Q: The target is the bacterial XisI protein: MDRIAKYREIVQKVVREYATHKPYHGQIDIGTIIDSERDRYLVLQVGWDEVRRVHGCTVHIDIISDKVWIQYDGSSYPVAEALMEAGIPREDIVLGFHPENLRQYTGFAVS

The starting binder is a nanobody: DVQLVESGGGLVQPGGSLRLSCAASESISGVNGLAWYRQGPGEQRELVAVITSDGDTIYADSVKGRFTISRDNAKNMVYLLMSNLRPEDTAVYYCNRTSLSPWGQGTQVTVSS

In silico complex, binder last:
């Protein structure tokens, strides 16, 4: 299995794991969007908490130019930690939610 | 491994000042980037200020000229001095590394007239 195929496997596993934690209150559906053709992987929540609309992306990961980009991370346990624990090296992870000029101070890849 | 604990939040009037503190469990002298973030109700956490290991600072446009980030490596502390506070600054404030460690509880800042 080549490196990018392995990364796709890991990213899918991570987004599915993050999607398993459902709020105890409210009628909220949490699911994944897995687009391996375009290398876009999301966790979405959709529902209601009483009269409040709950709709949004909680995790968004792309694979771009052979690296794993975390485009959004609304979780309490950082997605980058989960990706490294699953075997993606730090130099192949980009914190896409930071402006480019800050990425050199993270220890992850700049691009 | 480095744990960061936020404190110093509270209720303040518009135009007021407040200093937030962030205590690290280990030495921060080698940490490349330390930052404050904030999250308002129903909003995404947003970056507020960064201080690098070299002491350079970077601020979000919304807080430039009003907020000052600083670090005291000897005391393992990061600070955010907030001046001329506005209702829009109301949020839970979090301290973290720019590489991100698990988030703490944060400290609530409420600016109300």
């Amino acid at each position: 299995m080549d490196r990018i195929a392995k990364y796709r496997e890991i990213v899918q596993k991570v987004v599915r794991e993050y999607a398993t934690h459902k709020p105890y209150h409210g009628q909220i559906d949490i699911g994944t969007i897995i687009d391996s053709e375009r290398d876009r992987y999301l966790v979405l929540q959709v529902g209601w908490d009483e009269v409040r609309r709950v709709h949004g992306c909680t995790v968004h990961i792309d694979i771009i130019s052979d690296k794993v980009w975390i485009q959004y991370d609304g979780s309490s346990y950082p997605v980058a930690e989960a990706l490294m624990e699953a075997g993606i090296p730090r130099e192949d992870i980009v914190l896409g939610f930071h402006p480019e000029n800050l990425r050199q101070y993270t220890g992850f890849a700049v691009s | 491994d480095v744990q960061l604990v936020e404190s110093g939040g509270g209720l303040v009037q518009p135009g007021g000042s407040l200093r937030l503190s962030c205590a690290a469990s280990e030495s921060i002298s080698g940490v490349n980037g330390l930052a404050w973030y904030r999250q308002g109700p129903g909003e995404q956490r947003e970056l507020v200020a960064v201080i690098t290991s070299d002491g350079d600072t970077i601020y979000a446009d919304s807080v430039k000229g009003r907020f000052t980030i600083s670090r005291d490596n000897a005391k393992n502390m990061v600070y955010l001095l907030m001046s001329n506070l506005r209702p829009e600054d109301t949020a839970v404030y979090y301290c973290n590394r720019t590489s991100l460690s698990p988030w703490g509880q944060g400290t609530q800042v409420t600016v109300s007239s």

Where do they meet?

A: All structures and outcomes here are computed, not measured. Numbering runs sequentially along each chain, not by an antibody scheme. The binder's CDR1 and CDR2 lie against a target helix carrying Leu102 and Tyr105. CDR3 reaches from there to target Pro78, Phe97 and His98, while the framework meets target Tyr72, Ser75, Ser76 and His98.

Q: What does Gly33Asp do in CDR1?

A: Gly33 grazes target Tyr105. The substitution is predicted to impair binding, and no reliable pose emerges. There may be little room for a charged side chain.

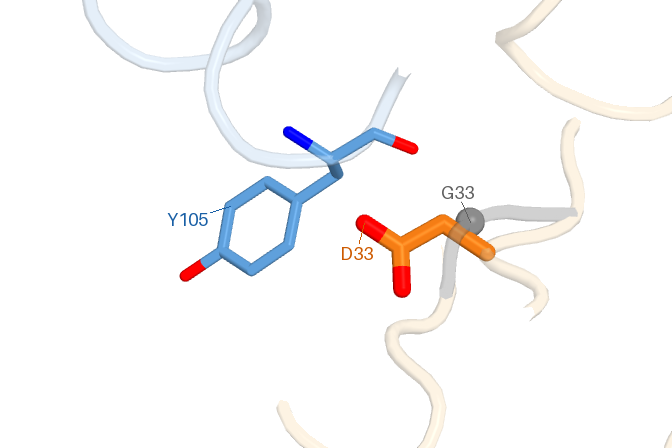
Gly33Asp overlaid on the parent pose near target Tyr105, with the old residue gray, the new orange and the target blue. Only one of the repeated predictions is pictured each time, with dashes for its possible hydrogen bonds; some don't hold up in repeat predictions, and the text doesn't count them.

Q: And Asn32Leu/Val50Ile?

A: Asn32 rests against target Tyr105, and Val50, in CDR2, against target Leu102. Predicted binding is impaired. The pose is uncertain, and neither substitution can be blamed alone.

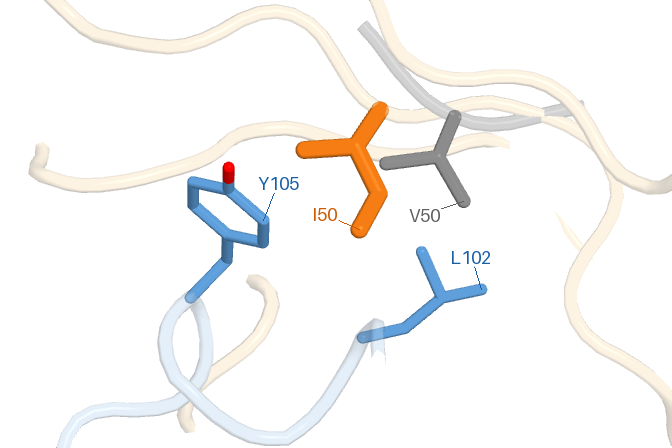
Val50Ile beside target Leu102 and Tyr105.

Q: What about Ser99Asn in CDR3?

A: Ser99 sits against target Thr106 and Phe108. Asparagine is predicted to impair binding and leaves no dependable pose, perhaps because it needs more space.

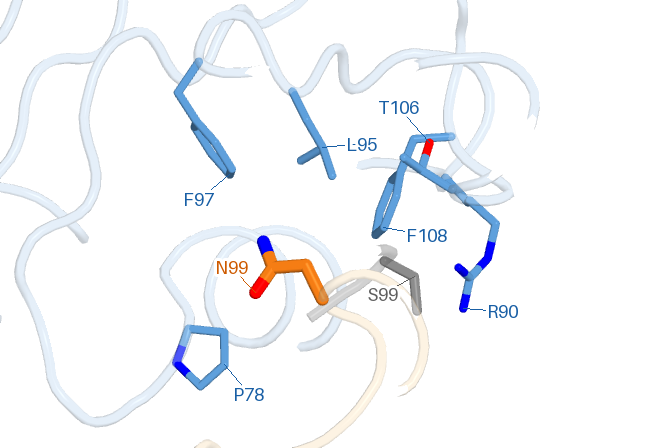
Ser99Asn near target Phe97, Thr106 and Phe108.

Q: And Ser99Arg, replacing that same serine?

A: This is also predicted to impair binding, with the placement unresolved. A long, charged side chain could face the same crowding.

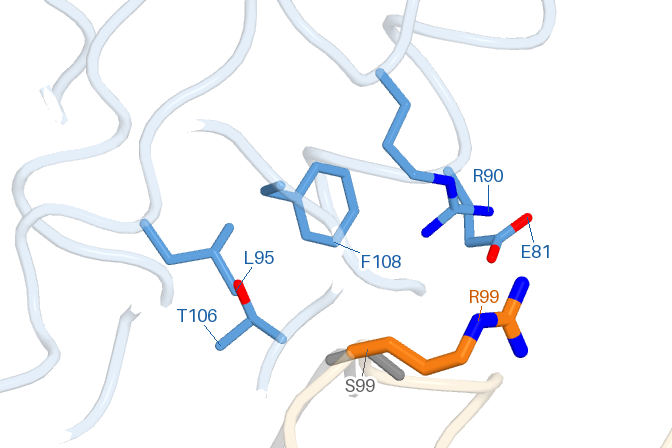
Ser99Arg near target Glu81, Thr106 and Phe108.

Q: How does Ile58Phe fare in CDR2?

A: Ile58 leans on target Leu102. Predicted binding is about unchanged, so the parent sequence stays. The ring contacts target Leu102 and Tyr105, but the added contact brings no evident benefit.

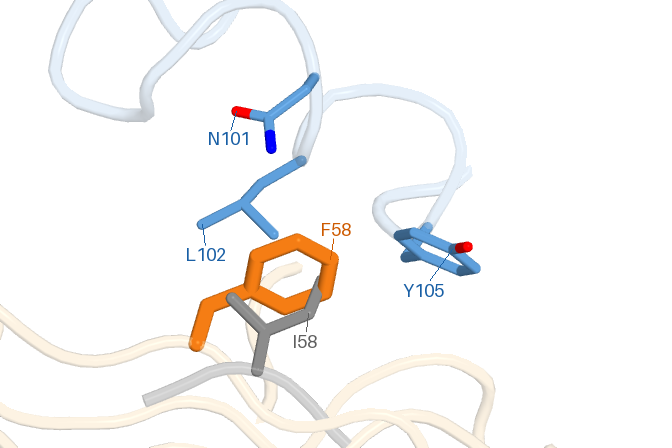
Ile58Phe beside target Asn101, Leu102 and Tyr105.

Q: What happens with Pro102Glu?

A: The binder's Pro102, in CDR3, nestles against target Tyr77 and Pro78. Glutamate is expected to impair binding. No trustworthy pose results; a rigid, nonpolar ring plausibly suits this patch better than a flexible acid.

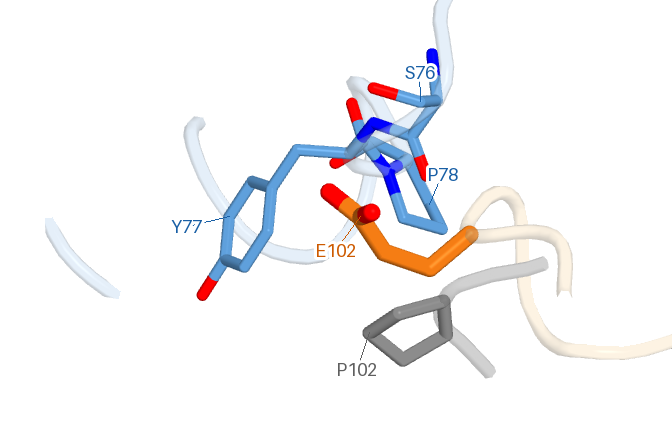
Pro102Glu overlaid on the parent pose near target Ser76, Tyr77 and Pro78.

Q: And Ile58Met/Ser99Thr together?

A: Ile58 contacts target Leu102, and Ser99 target Thr106 and Phe108. The pair is predicted to impair binding, without a clear pose. Crowding at binder position 99 would fit, though this step does not isolate it.

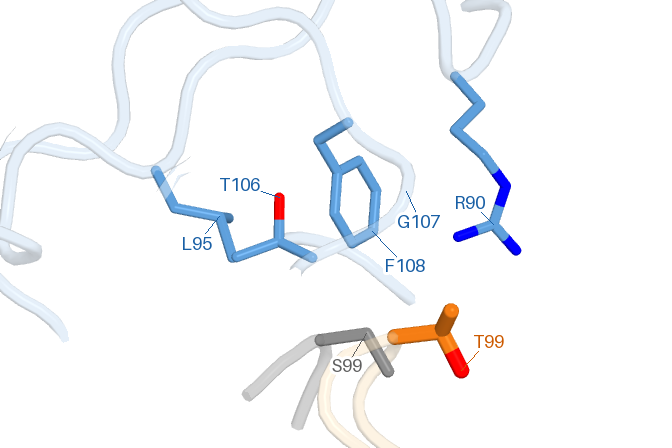
Ser99Thr near target Leu95, Thr106 and Phe108.

Q: What of Ile58Leu, at the contact with target Leu102?

A: Computed binding hardly moves, and the starting design remains the parent sequence. Leucine keeps that contact, as a similar hydrophobe might, although binder Ser99 no longer packs against target Thr106.

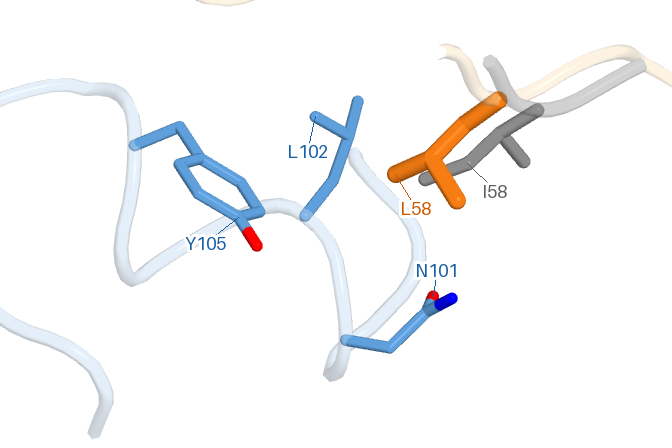
Ile58Leu beside target Asn101, Leu102 and Tyr105.

Q: What does Thr98Leu do in CDR3?

A: Binder Thr98 hydrogen-bonds through its backbone to target His98, and also bonds to the backbone of target Tyr105. Leucine is predicted to improve binding and joins the parent sequence. The bond to His98 survives, while that to Tyr105 goes. A nonpolar side chain may suit the surroundings, but the contacts alone do not explain the gain.

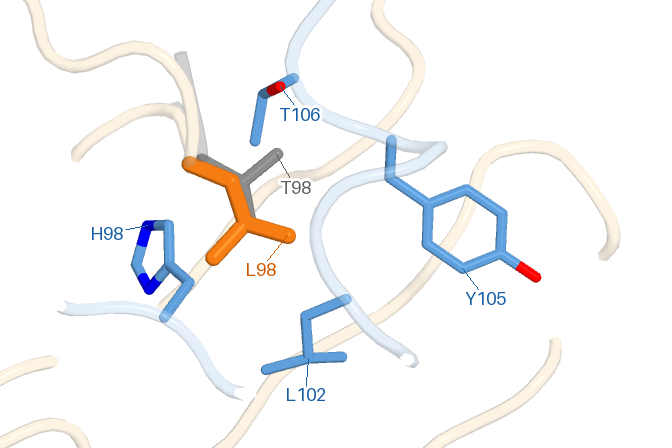
Thr98Leu among target His98, Leu102, Tyr105 and Thr106.

Q: On that background, what about Thr52Val/Leu100Pro?

A: Thr52, in CDR2, touches target Tyr105; Leu100, in CDR3, lies against target Pro78 and Phe97. Predicted binding improves, and both substitutions carry forward. Valine keeps the Tyr105 contact, proline only skims target Pro78, Glu81, Leu95 and Phe97, and binder Ser99 gains a hydrogen bond to the backbone of target Thr106. Proline might set the loop in a useful shape, but the credit cannot be divided.

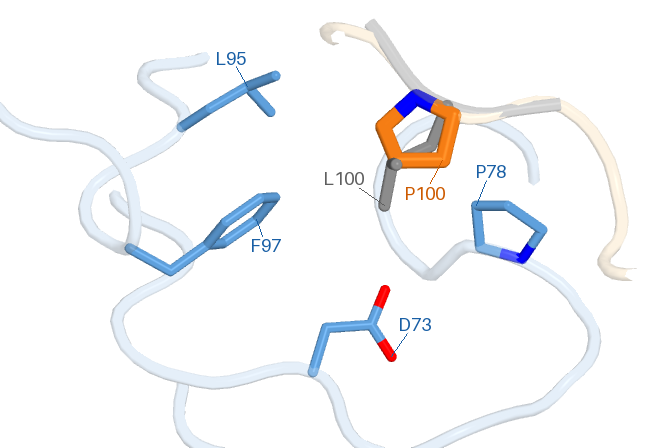
Leu100Pro near target Pro78, Leu95 and Phe97.

Q: And Val50Phe?

A: Val50 now only brushes target Leu102. Phenylalanine is predicted to impair binding. It presses against target Tyr105 while binder Asn32 loses its contact there, suggesting that the ring displaces a useful neighbor.

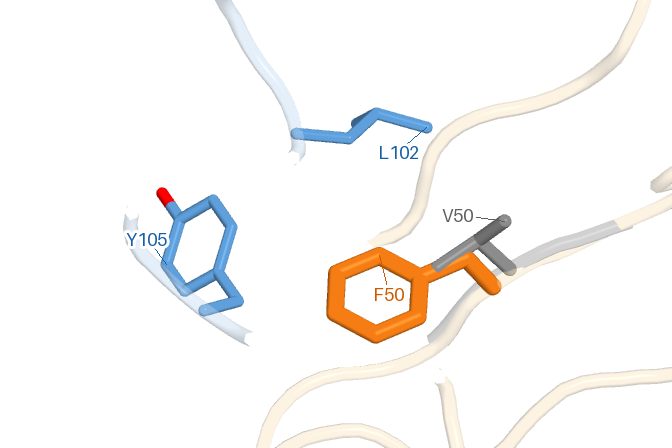
Val50Phe beside target Leu102 and Tyr105.

Q: How does Val52Tyr/Leu98Thr fare?

A: Val52 meets target Tyr105, and binder Leu98 has the backbone bond to target His98. This step is predicted to impair binding severely, with no credible pose. It undoes a favorable substitution and adds bulk at binder position 52, and either could contribute.

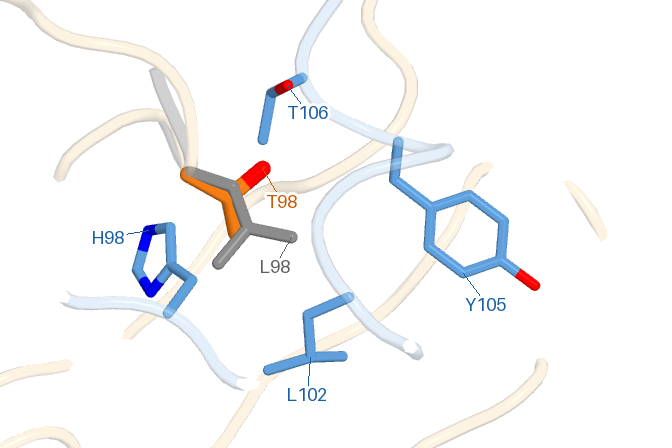
Leu98Thr overlaid on the parent pose near target His98, Leu102, Tyr105 and Thr106.

Q: What about Leu98Met, at the residue bonded to target His98?

A: The prediction is that it impairs binding. Methionine contacts target His98, Tyr105 and Thr106, but the backbone bond disappears, and binder Ser99 loses both its bond and its packing with target Thr106. The new contacts apparently do not repay those losses.

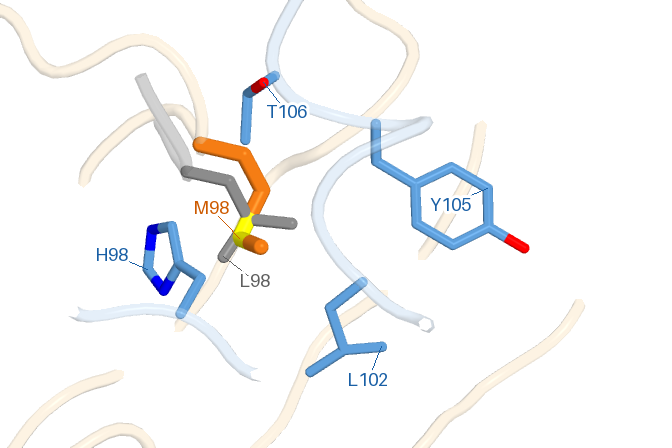
Leu98Met among target His98, Leu102, Tyr105 and Thr106.

Q: And Ser101Lys in CDR3?

A: Ser101 makes only glancing contact with target Pro78. Lysine is predicted to impair binding greatly, and the pose becomes uncertain. So slight an original contact does not explain the size of the loss.

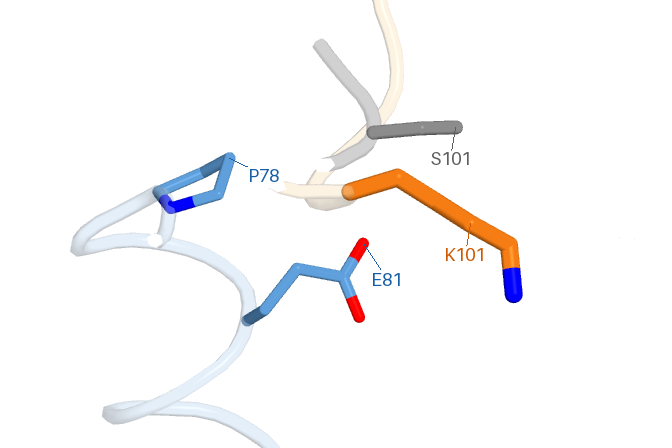
Ser101Lys overlaid on the parent pose near target Pro78 and Glu81.

Q: What does Arg97Trp do in the same loop?

A: Arg97 just reaches target Glu81. Modelled binding is sharply impaired, with no reliable placement. Arginine may supply a useful attraction to that acid, or tryptophan may distort the loop.

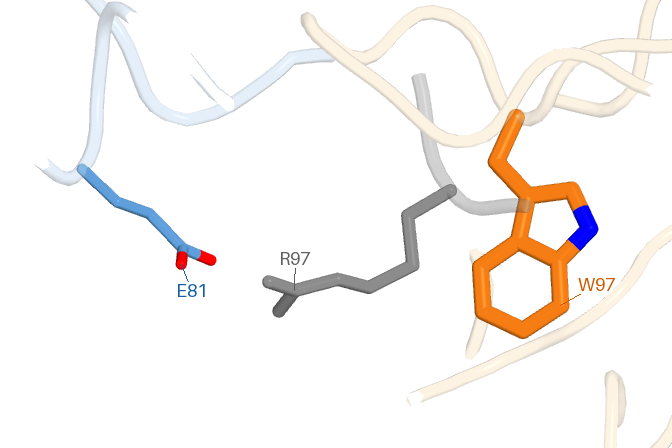
Arg97Trp near target Glu81.

Q: And Leu98Phe/Ser99Gly?

A: Binder Leu98 bonds to target His98, while Ser99 bonds to target Thr106 and rests against it and Phe108. Together, the substitutions are predicted to impair binding. Phenylalanine keeps the backbone bond and contacts target His98, Leu102, Tyr105 and Thr106, but glycine loses serine's bond and merely grazes target Leu95, Thr106 and Phe108. That loss may outweigh the ring's packing, though the effects are not separated.

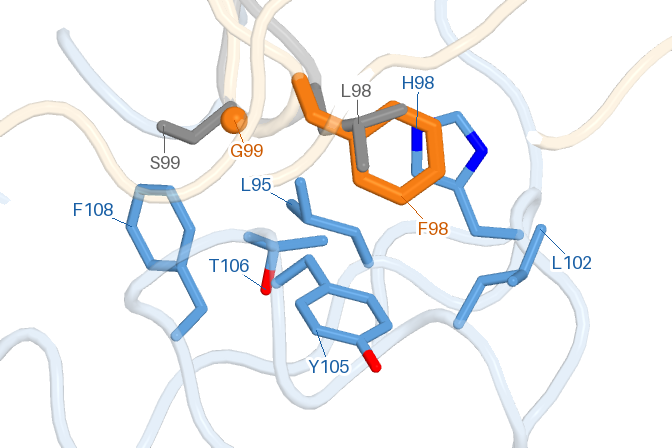
Leu98Phe/Ser99Gly near target His98, Tyr105, Thr106 and Phe108.

Q: What happens with Ile58Thr?

A: Ile58 still lies against target Leu102. Predicted binding stays about level, and the parent sequence is kept. Threonine scarcely reaches Leu102, suggesting that isoleucine's contact contributes little.

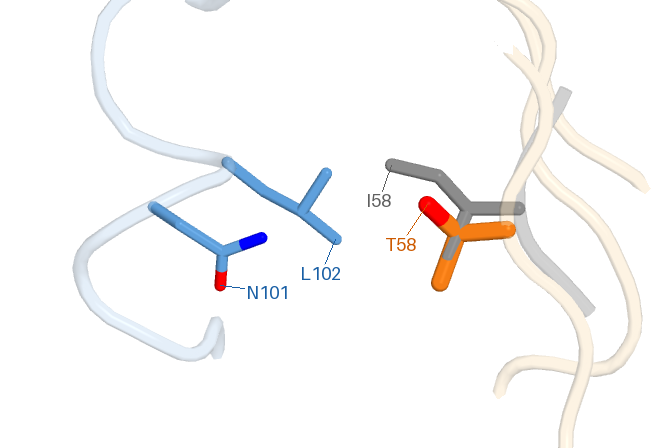
Ile58Thr beside target Asn101 and Leu102.

Q: And Ile58Trp, at that same contact?

A: Tryptophan is predicted to improve binding and is retained. It spans target Pro99 and Leu102, and binder Leu98 gains packing against target Leu102 and Thr106. Its broad ring may help by reaching Pro99, which phenylalanine, leucine and threonine do not pack against.

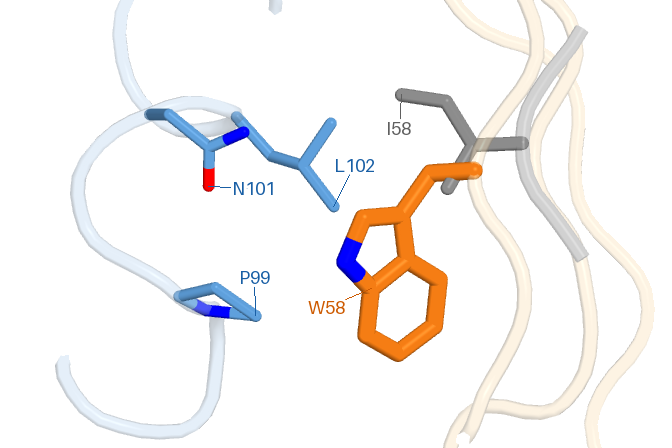
Ile58Trp beside target Pro99, Asn101 and Leu102.

Q: Which design is best overall?

A: The one carrying Thr52Val/Ile58Trp/Thr98Leu/Leu100Pro: DVQLVESGGGLVQPGGSLRLSCAASESISGVNGLAWYRQGPGEQRELVAVIVSDGDTWYADSVKGRFTISRDNAKNMVYLLMSNLRPEDTAVYYCNRLSPSPWGQGTQVTVSS

Its predicted binding is far better than the starting design's, and its modelled interface is moderately confident.

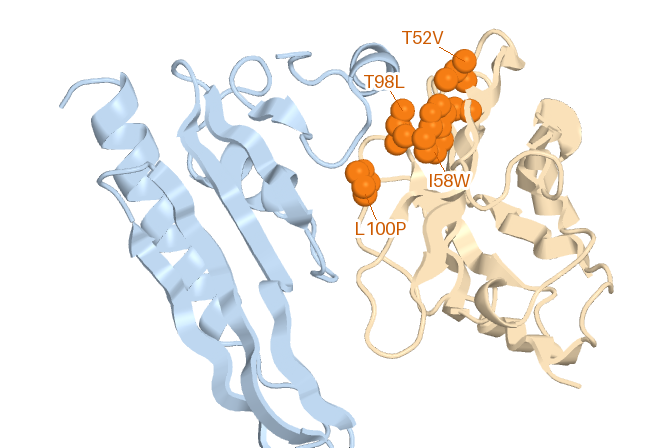
The final complex, with the target pale blue, the binder pale orange and side chains that differ from the start as orange spheres.

Q: So what does this target want from a binder?

A: The predictions favor nonpolar side chains around the target's Leu102 helix, with backbone hydrogen bonds preserved. At binder position 98, that means leucine, which packs while keeping the bond to target His98. At 58 it means tryptophan, reaching target Pro99. At 99, small, polar serine is favored against target Thr106 and Phe108. Binder Val52 and Pro100 are supported only as a pair.

The interface also rests on binder Asn32 against target Tyr105, and binder Pro102 against target Tyr77 and Pro78. In the binder's framework, which is never varied, Tyr37 and Leu47 meet target His98, Gln44 meets target Tyr72, and Arg45 and Trp103 hydrogen-bond along the target's Tyr72 to Ser76 stretch.

The predictions disfavor larger residues at binder position 99, phenylalanine at 50, methionine at 98, aspartate at 33 and glutamate at 102, and especially lysine at 101 or tryptophan at 97. Extra packing tends not to pay when it costs existing contacts, and a residue that hardly touches the target is not necessarily free to change.